# Covering a greasy helical face and an aromatic loop

The target is the Mor transcription activator domain-containing protein from Bacteria, possibly one domain of a longer chain. The binder, a small protein of four helices, covers a face built from several target helices. Greasy side chains run through its middle, charged ones ring the edge, and a loop rich in aromatic residues sits at one side. Everything below, structures and outcomes alike, was computed rather than measured, so whether any of these designs binds is unknown.

Target sequence: MNWLDDLKPEELPPHYQEMVSIIGLEATMKLAEHFSKQPFYFTGLDELVRKKKEDYIRKNFTGSNHNALARATGYGRRWVYAILSATPDDRQADLFIGKNF

Starting binder sequence: MEEELRLLKENEEKVRKLINVYRRAGEKQKAEQISVLLEIAEMGPPFFEDVKSEMTPEQQESVLRTLQTLAEIFRDLREKEERRSQ

The predicted pose of the binder on its target:
Amino acid sequence: MNWLDDLKPEELPPHYQEMVSIIGLEATMKLAEHFSKQPFYFTGLDELVRKKKEDYIRKNFTGSNHNALARATGYGRRWVYAILSATPDDRQADLFIGKNF
Amino acid sequence: MEEELRLLKENEEKVRKLINVYRRAGEKQKAEQISVLLEIAEMGPPFFEDVKSEMTPEQQESVLRTLQTLAEIFRDLREKEERRSQ
């Protein structure tokens, strides 16, 4: 059954109606169907991506390319400086990142 | 997966709007999944391969399915826009 033909957009939850304004009805319902079929969410992936971005910064630092690294990773310059000042095992010594500035 | 990552990156504005809609609706897990995929897409294919190497098979399957669904959506939207431009 093509339930999209029988669907009344105004009967959708408000956030789905907002999604329709962004990507259209068909795409909204395709995304909703996708998430309904997905049996689990990949928790912890944000932490893995953060770790890999930090590794990227350290691996690609040339001594002066802080702005380029910030742009590439989407991090702020201050955070890039902090990452380059710390080692992966030296978290407590980097109180600058963890302090309320 | 290069094409799928490129499609997300090219449509960053709409992707960020979707993330915000899910967050405001309390759908935090959905918002997080899309947000992480956008971060990966902005870094590019070599970064994706590096992250993927540390994923479980279940995470890889979930990531790939979500990425493919989003890419299909934006591919279809691009094709509709191209027809309107002609």

In the starting model, the binder's helix 1 lies over target residues M19, I22 and I23, helix 2 runs past F35, F42 and V49, helix 3 sits by K52, and helix 4 crosses H34, K30 and L31. Each variant was compared with the best design so far, the template.

## The first helix and the aromatic loop

The first variant paired L to W at position 18, in helix 1, with Q to T at position 33, in helix 2. Affinity after these replacements was predicted to stand below that of the template, which stayed unchanged. W18 kept L18's contacts with the target's M19, I22 and I23 and added L31, while T33 touched F35 as well as F42. More contacts did not mean a better prediction. Perhaps the bulky tryptophan crowded a site that leucine already filled, but the two edits were not separated.

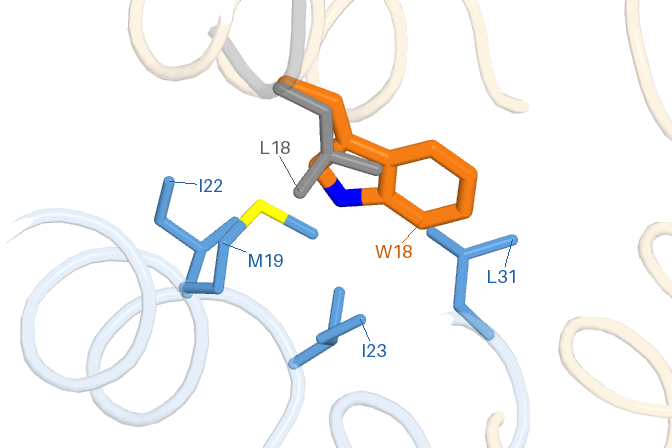
L to W at position 18 with target residues M19, I22, I23 and L31; the old side chain is gray, the new one orange and the target blue. Throughout, dashed lines are the polar contacts of just the one model drawn; a bond that most other predictions lack is treated as absent in the text.

Next came R to S at position 65, in helix 4. With serine introduced, the binder was predicted to become neither tighter nor weaker, and the template kept its arginine. R65 had only grazed the target's H34, and S65 made similarly slight contact with H34 and Q38. Little was there to lose, which probably explains the tie.

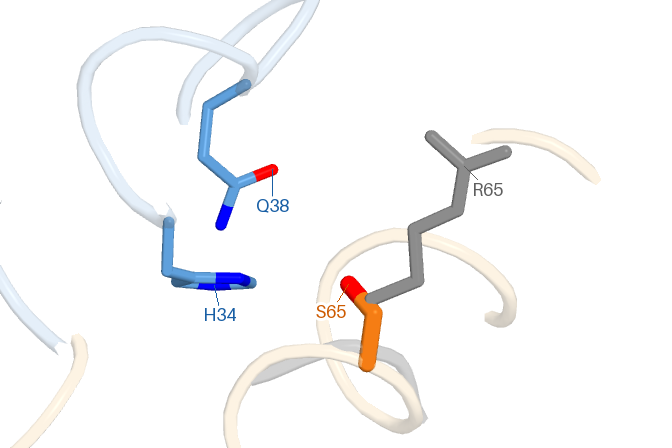
R to S at position 65, with target residues H34 and Q38.

Another variant joined Q to M at position 33 with F to L at position 47, in helix 3. After both replacements, the predicted affinity for the target was much lower, and neither was kept. In the template, Q33 lay against F42, and F47 against V49, K52 and K53. The model of the variant gave no trustworthy placement on the target, so its new contacts can't be read. Leucine is smaller than phenylalanine and lacks its ring, which may have weakened the hold at 47, but methionine could equally be to blame.

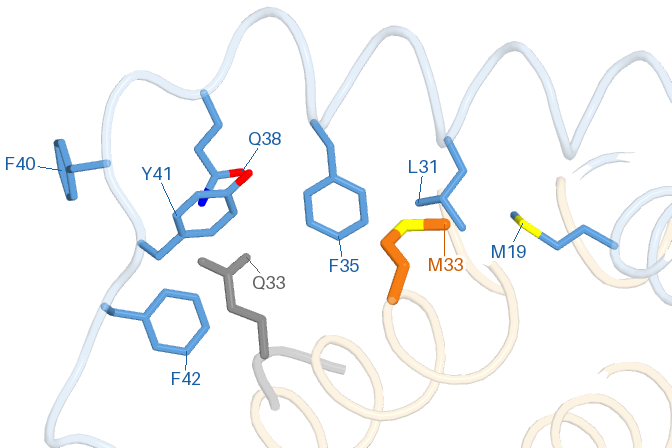
Q to M at position 33, laid onto the earlier design's pose, with target residues M19, L31, F35, Q38, F40, Y41 and F42.

Then Y to F at position 22, in helix 1, was combined with T to I at position 69, in helix 4. Affinity after this pair was predicted to stand level with that of the template, which was retained. F22 still packed against M19, L31 and F35 but lost Y22's contact with H15. I69 kept touching K30 and H34 but gave up T69's hydrogen bond to H34, since isoleucine has no polar group to offer. New contacts elsewhere, including a hydrogen bond from E27 to H15, may have offset the losses.

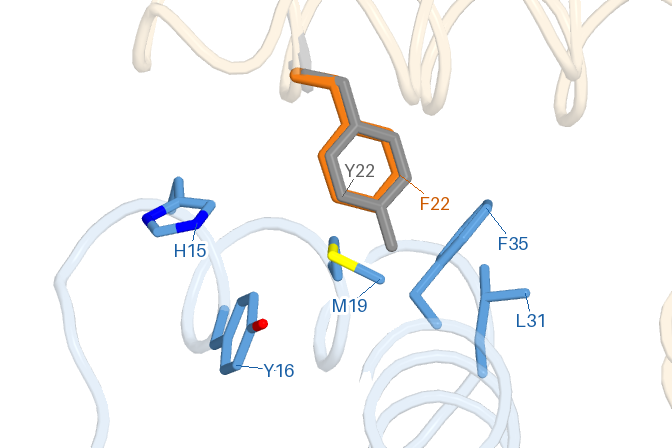
Y to F at position 22, with target residues H15, Y16, M19, L31 and F35.

## Beside F35 and H34

A single replacement followed, K to Y at position 30, near the start of helix 2. With tyrosine introduced, the binder was predicted to become tighter, and Y30 joined the template. Both side chains packed on the target's F35. Removing a positive charge from beside that greasy ring is a plausible reason for the gain. Nearby, V36 picked up F42 and V49 while letting go of D46.

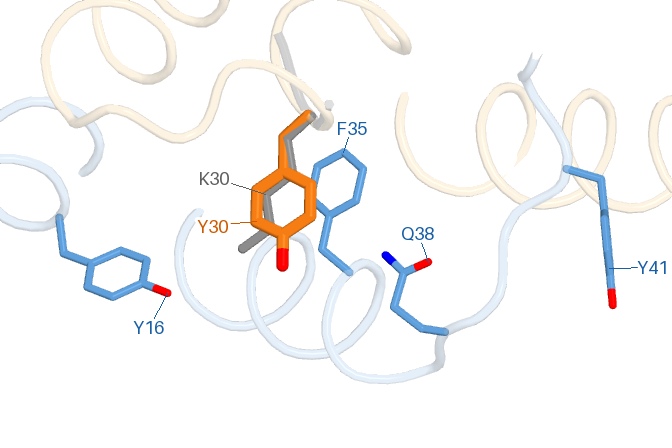
K to Y at position 30, with target residues Y16, F35, Q38 and Y41.

On this new template, R to E at position 65 was paired with T to V at position 69. After the two replacements, the predicted affinity was lower, so R65 and T69 remained. R65 now rested on the target's F40, but E65 only skimmed H34. V69 still packed on H34 without T69's hydrogen bond, as valine's side chain is entirely nonpolar. Either loss could have contributed, and V36 also moved off F42 and V49.

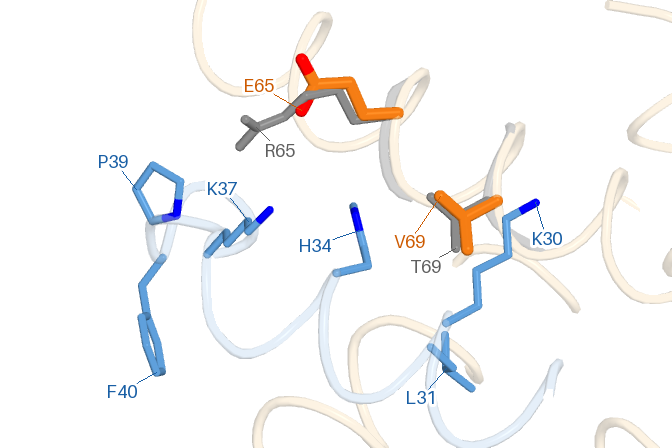
R to E at position 65 and T to V at position 69, with target residues K30, L31, H34, K37, P39 and F40.

## The greasy middle and its loop edge

The following variant carried L to F at position 37, in helix 2, and I to F at position 73, in helix 4. Affinity after these replacements was predicted to stand far below that of the template, and both were dropped. F37 traded L37's contact with F42 for one with L45, and F73 kept only A27 of the A27, K30 and L31 that I73 had covered. Q33 and V36 lost F42 too. The larger rings may have fitted poorly, though their effects can't be told apart.

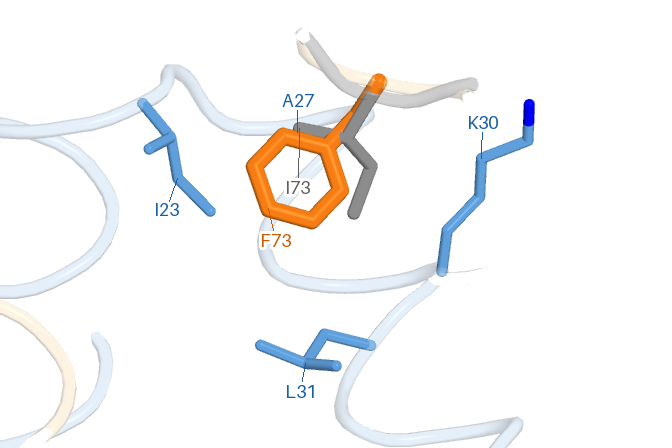
I to F at position 73, with target residues I23, A27, K30 and L31.

Position 33 then changed alone, from Q to L. With leucine there, the binder was predicted to become weaker, and glutamine stayed in the template. Both side chains packed on F42, so the direct contact hardly explains the drop. Around it, V36 and L37 lost F42, and S62 lost Y41. Giving up glutamine's polar end at this loop edge may also have cost something.

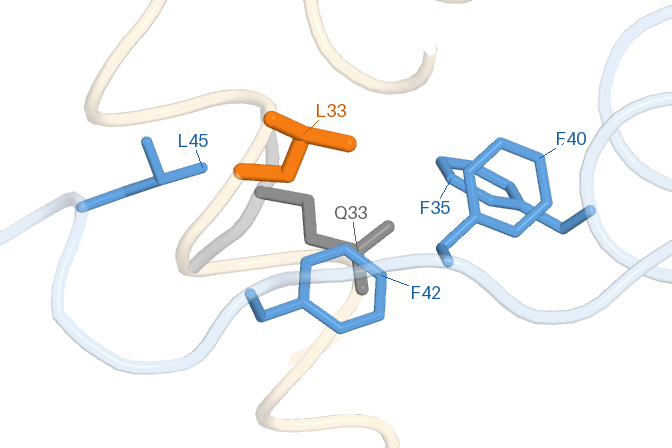
Q to L at position 33, with target residues F35, F40, F42 and L45.

R to N at position 65 was also tried alone. After it, the predicted affinity for the target was lower, and R65 was retained. The shorter N65 lost R65's packing on F40 and merely brushed H34. Reach to F40 is the likely difference. S62 also lost its hydrogen bond to the backbone of Y41.

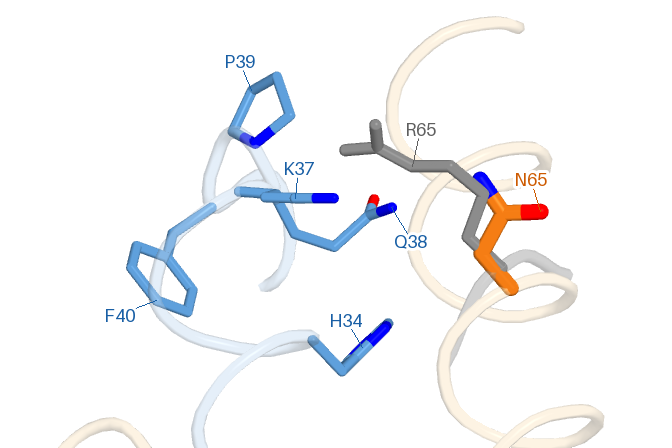
R to N at position 65, with target residues H34, K37, Q38, P39 and F40.

## From M19 across to V49

Next, Y to L at position 22 was combined with E to L at position 42, in helix 2. Affinity after this pair was predicted to stand above that of the template, and both leucines were carried forward. Y22 had packed on M19, L31 and F35, whereas L22 made only faint contact with M19 and F35. Neither E42 nor L42 had a steady contact with the target. V51 gained V49, but L70 lost L31. These contacts don't account for the improvement, and the share of each edit is unknown.

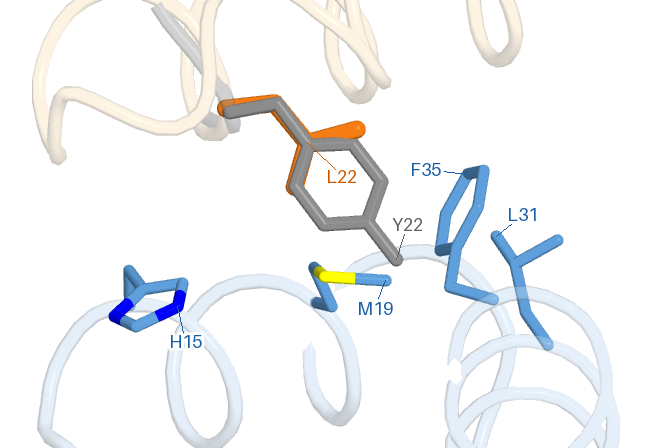
Y to L at position 22, with target residues H15, M19, L31 and F35.

I to L at position 40, in helix 2, then came with F to L at position 74, in helix 4. With both introduced, the binder was predicted to become much weaker, and the template did not change. L40 still packed on V49, as I40 had, but L74 lost F74's contact with I23. V36 also came away from F42, L45 and V49. Leucine is smaller than phenylalanine, which may explain the gap at I23, though the pairing leaves the main cause open.

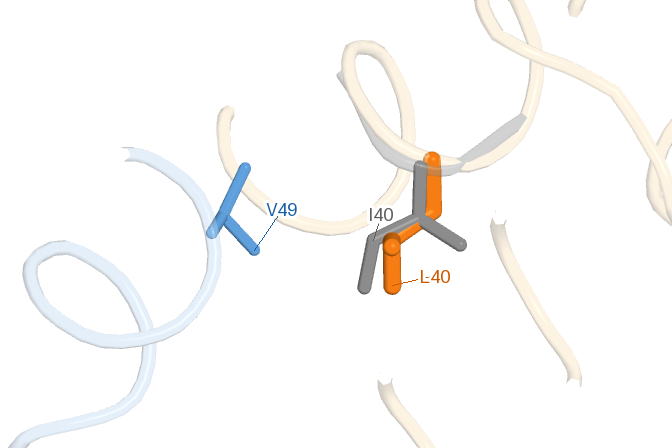
I to L at position 40, with target residue V49.

R to L at position 16, in helix 1, was a single replacement. After it, the predicted affinity was the same, and R16 stayed. Neither side chain had a steady contact with the target, which fits the lack of effect, although E72 lost its packing on K30.

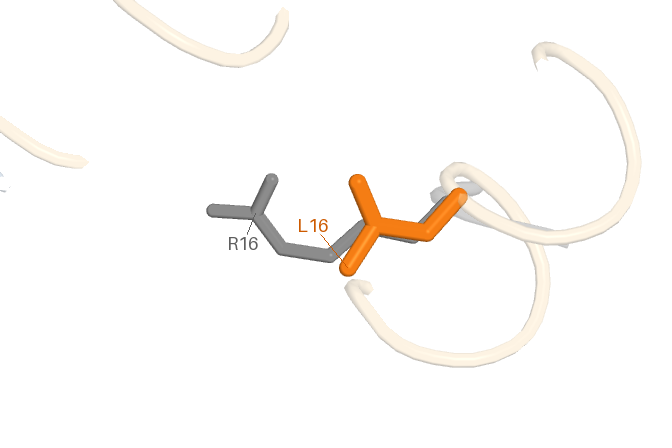
R to L at position 16, where no target residue is close enough to be drawn.

## The F40 rim and K52

Another pair put Y to G at position 30 together with R to L at position 65. Affinity after these replacements was predicted to stand above that of the template, which took on both. G30 has no side chain to pack on F35 as Y30 did, and it made only slight contact with F35 and Q38. L65 held R65's place on F40, where a greasy side chain plausibly suits an aromatic ring. Q33 gained a hydrogen bond to Q38, while Q59 lost Y41. The gain can't be divided between the edits.

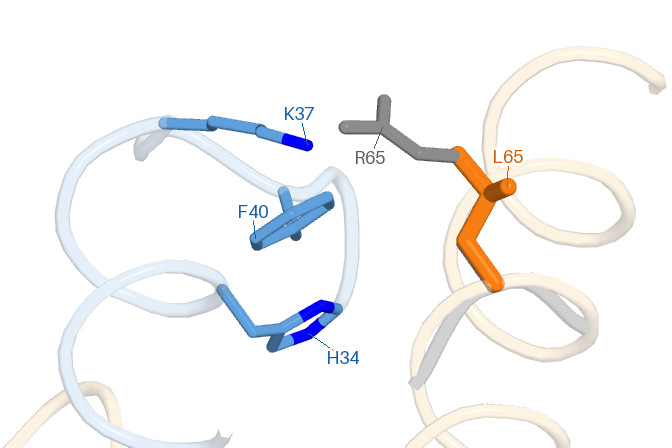
R to L at position 65, with target residues H34, K37 and F40.

Q to M at position 33 returned, now with E to Y at position 54, in helix 3. With both in place, the binder was predicted to become much weaker, and they were rejected. M33 packed on F40 and F42 but lost Q33's hydrogen bond to Q38. Y54 still touched L48 and K52 but lost E54's salt bridge with K52, because tyrosine lacks glutamate's negative charge. Either loss, or both, may have hurt.

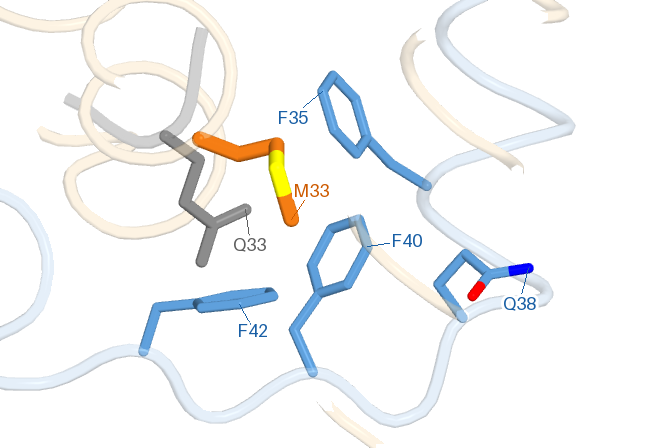
Q to M at position 33, with target residues F35, Q38, F40 and F42.

## Around I22, L45 and H15

In helix 1, K to R at position 14 was tested alone. After this replacement, the predicted affinity was the same, and lysine remained. Both side chains are long and positively charged, and both packed on I22, so a tie is unsurprising. F74 did lose I23.

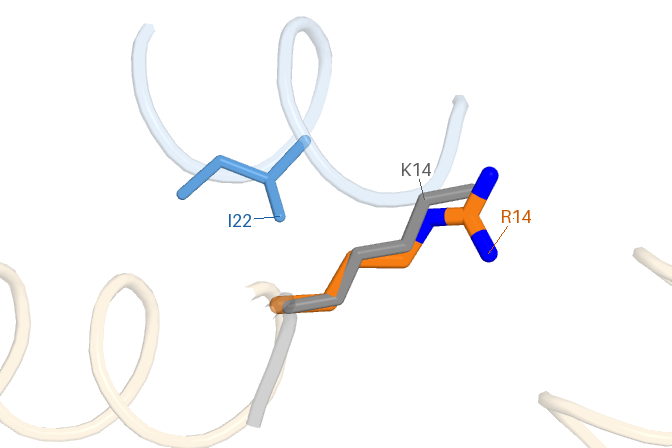
K to R at position 14, with target residue I22.

L to F at position 37 appeared again, this time with E to L at position 72, in helix 4. Affinity after the pair was predicted to stand far below that of the template, which was left as it was. F37 again left F42 for L45, and Q33 and V36 again lost F42. L72, being uncharged, could not keep E72's salt bridge with K30. That loss probably added to the disturbance around position 37.

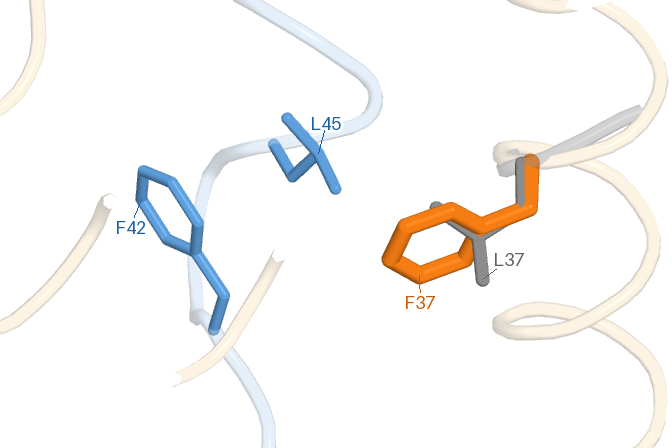
L to F at position 37, with target residues F42 and L45.

The last variant combined A to L at position 25, in helix 1, with S to V at position 62, in helix 4. With both introduced, the binder was predicted to become much weaker, and neither was adopted. L25 added Y16 and M19 to A25's contact with H15, yet L18 came off I22 and I23. V62 kept F40 but lost Y41, F42 and S62's hydrogen bond to the backbone of Y41, which valine's nonpolar side chain cannot make. That loss may matter, but the larger L25 could also be responsible.

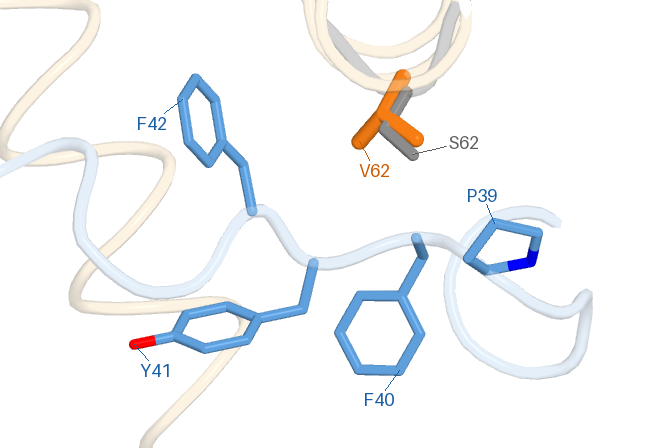
S to V at position 62, with target residues P39, F40, Y41 and F42.

The best design overall was therefore the template after Y30 gave way to G and R65 to L. It differs from the start by Y22L, K30G, E42L and R65L, and is predicted to bind far more tightly.

Final binder sequence: MEEELRLLKENEEKVRKLINVLRRAGEKQGAEQISVLLEIALMGPPFFEDVKSEMTPEQQESVLLTLQTLAEIFRDLREKEERRSQ

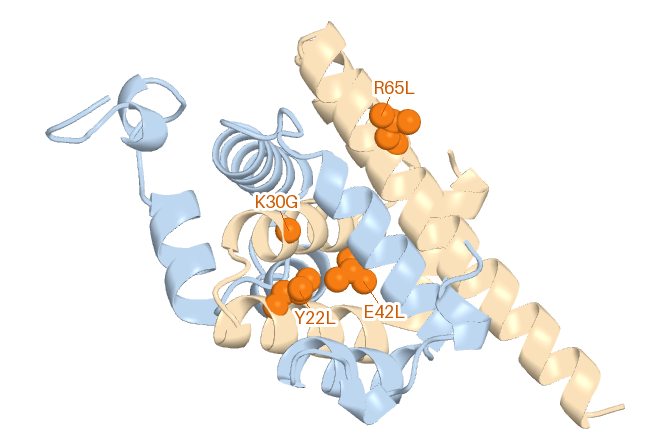
The whole final complex, with the target pale blue, the binder pale orange and the side chains that differ from the start shown as orange spheres.

## What this target wants from a binder

The predictions favor medium-sized greasy side chains over the target's helical face: L18 on M19, I22 and I23, I73 on A27 and L31, and L37 on F42. Larger rings at these positions came with weaker predictions, though always alongside another edit. F74 on I23 and F47 beside V49, K52 and K53 are aromatic positions worth keeping, with the same caution.

At the aromatic loop, the predictions favor a mix. Q33 is the best supported choice, since leucine alone was predicted weaker and threonine and methionine fared no better in pairs. S62 probably earns its place through its hydrogen bond to Y41's backbone. Position 65 seems to want a side chain that reaches F40, and leucine does so without a charge. Beside F35, lysine at position 30 is best avoided: tyrosine was predicted better alone, and glycine better still when paired with L65.

Around the edge, acids should face the target's lysines, as E54 and D50 do with K52, E72 with K30 and E39 with K53. R24 and K80 answer the target's acids E18 and E26. Only E54 and E72 were varied, each within a pair, so the case for these charges rests mostly on the modelled contacts. Positions 14 and 16 tolerated their single changes, and leucines at 22 and 42 are favored together for reasons the contacts leave unexplained.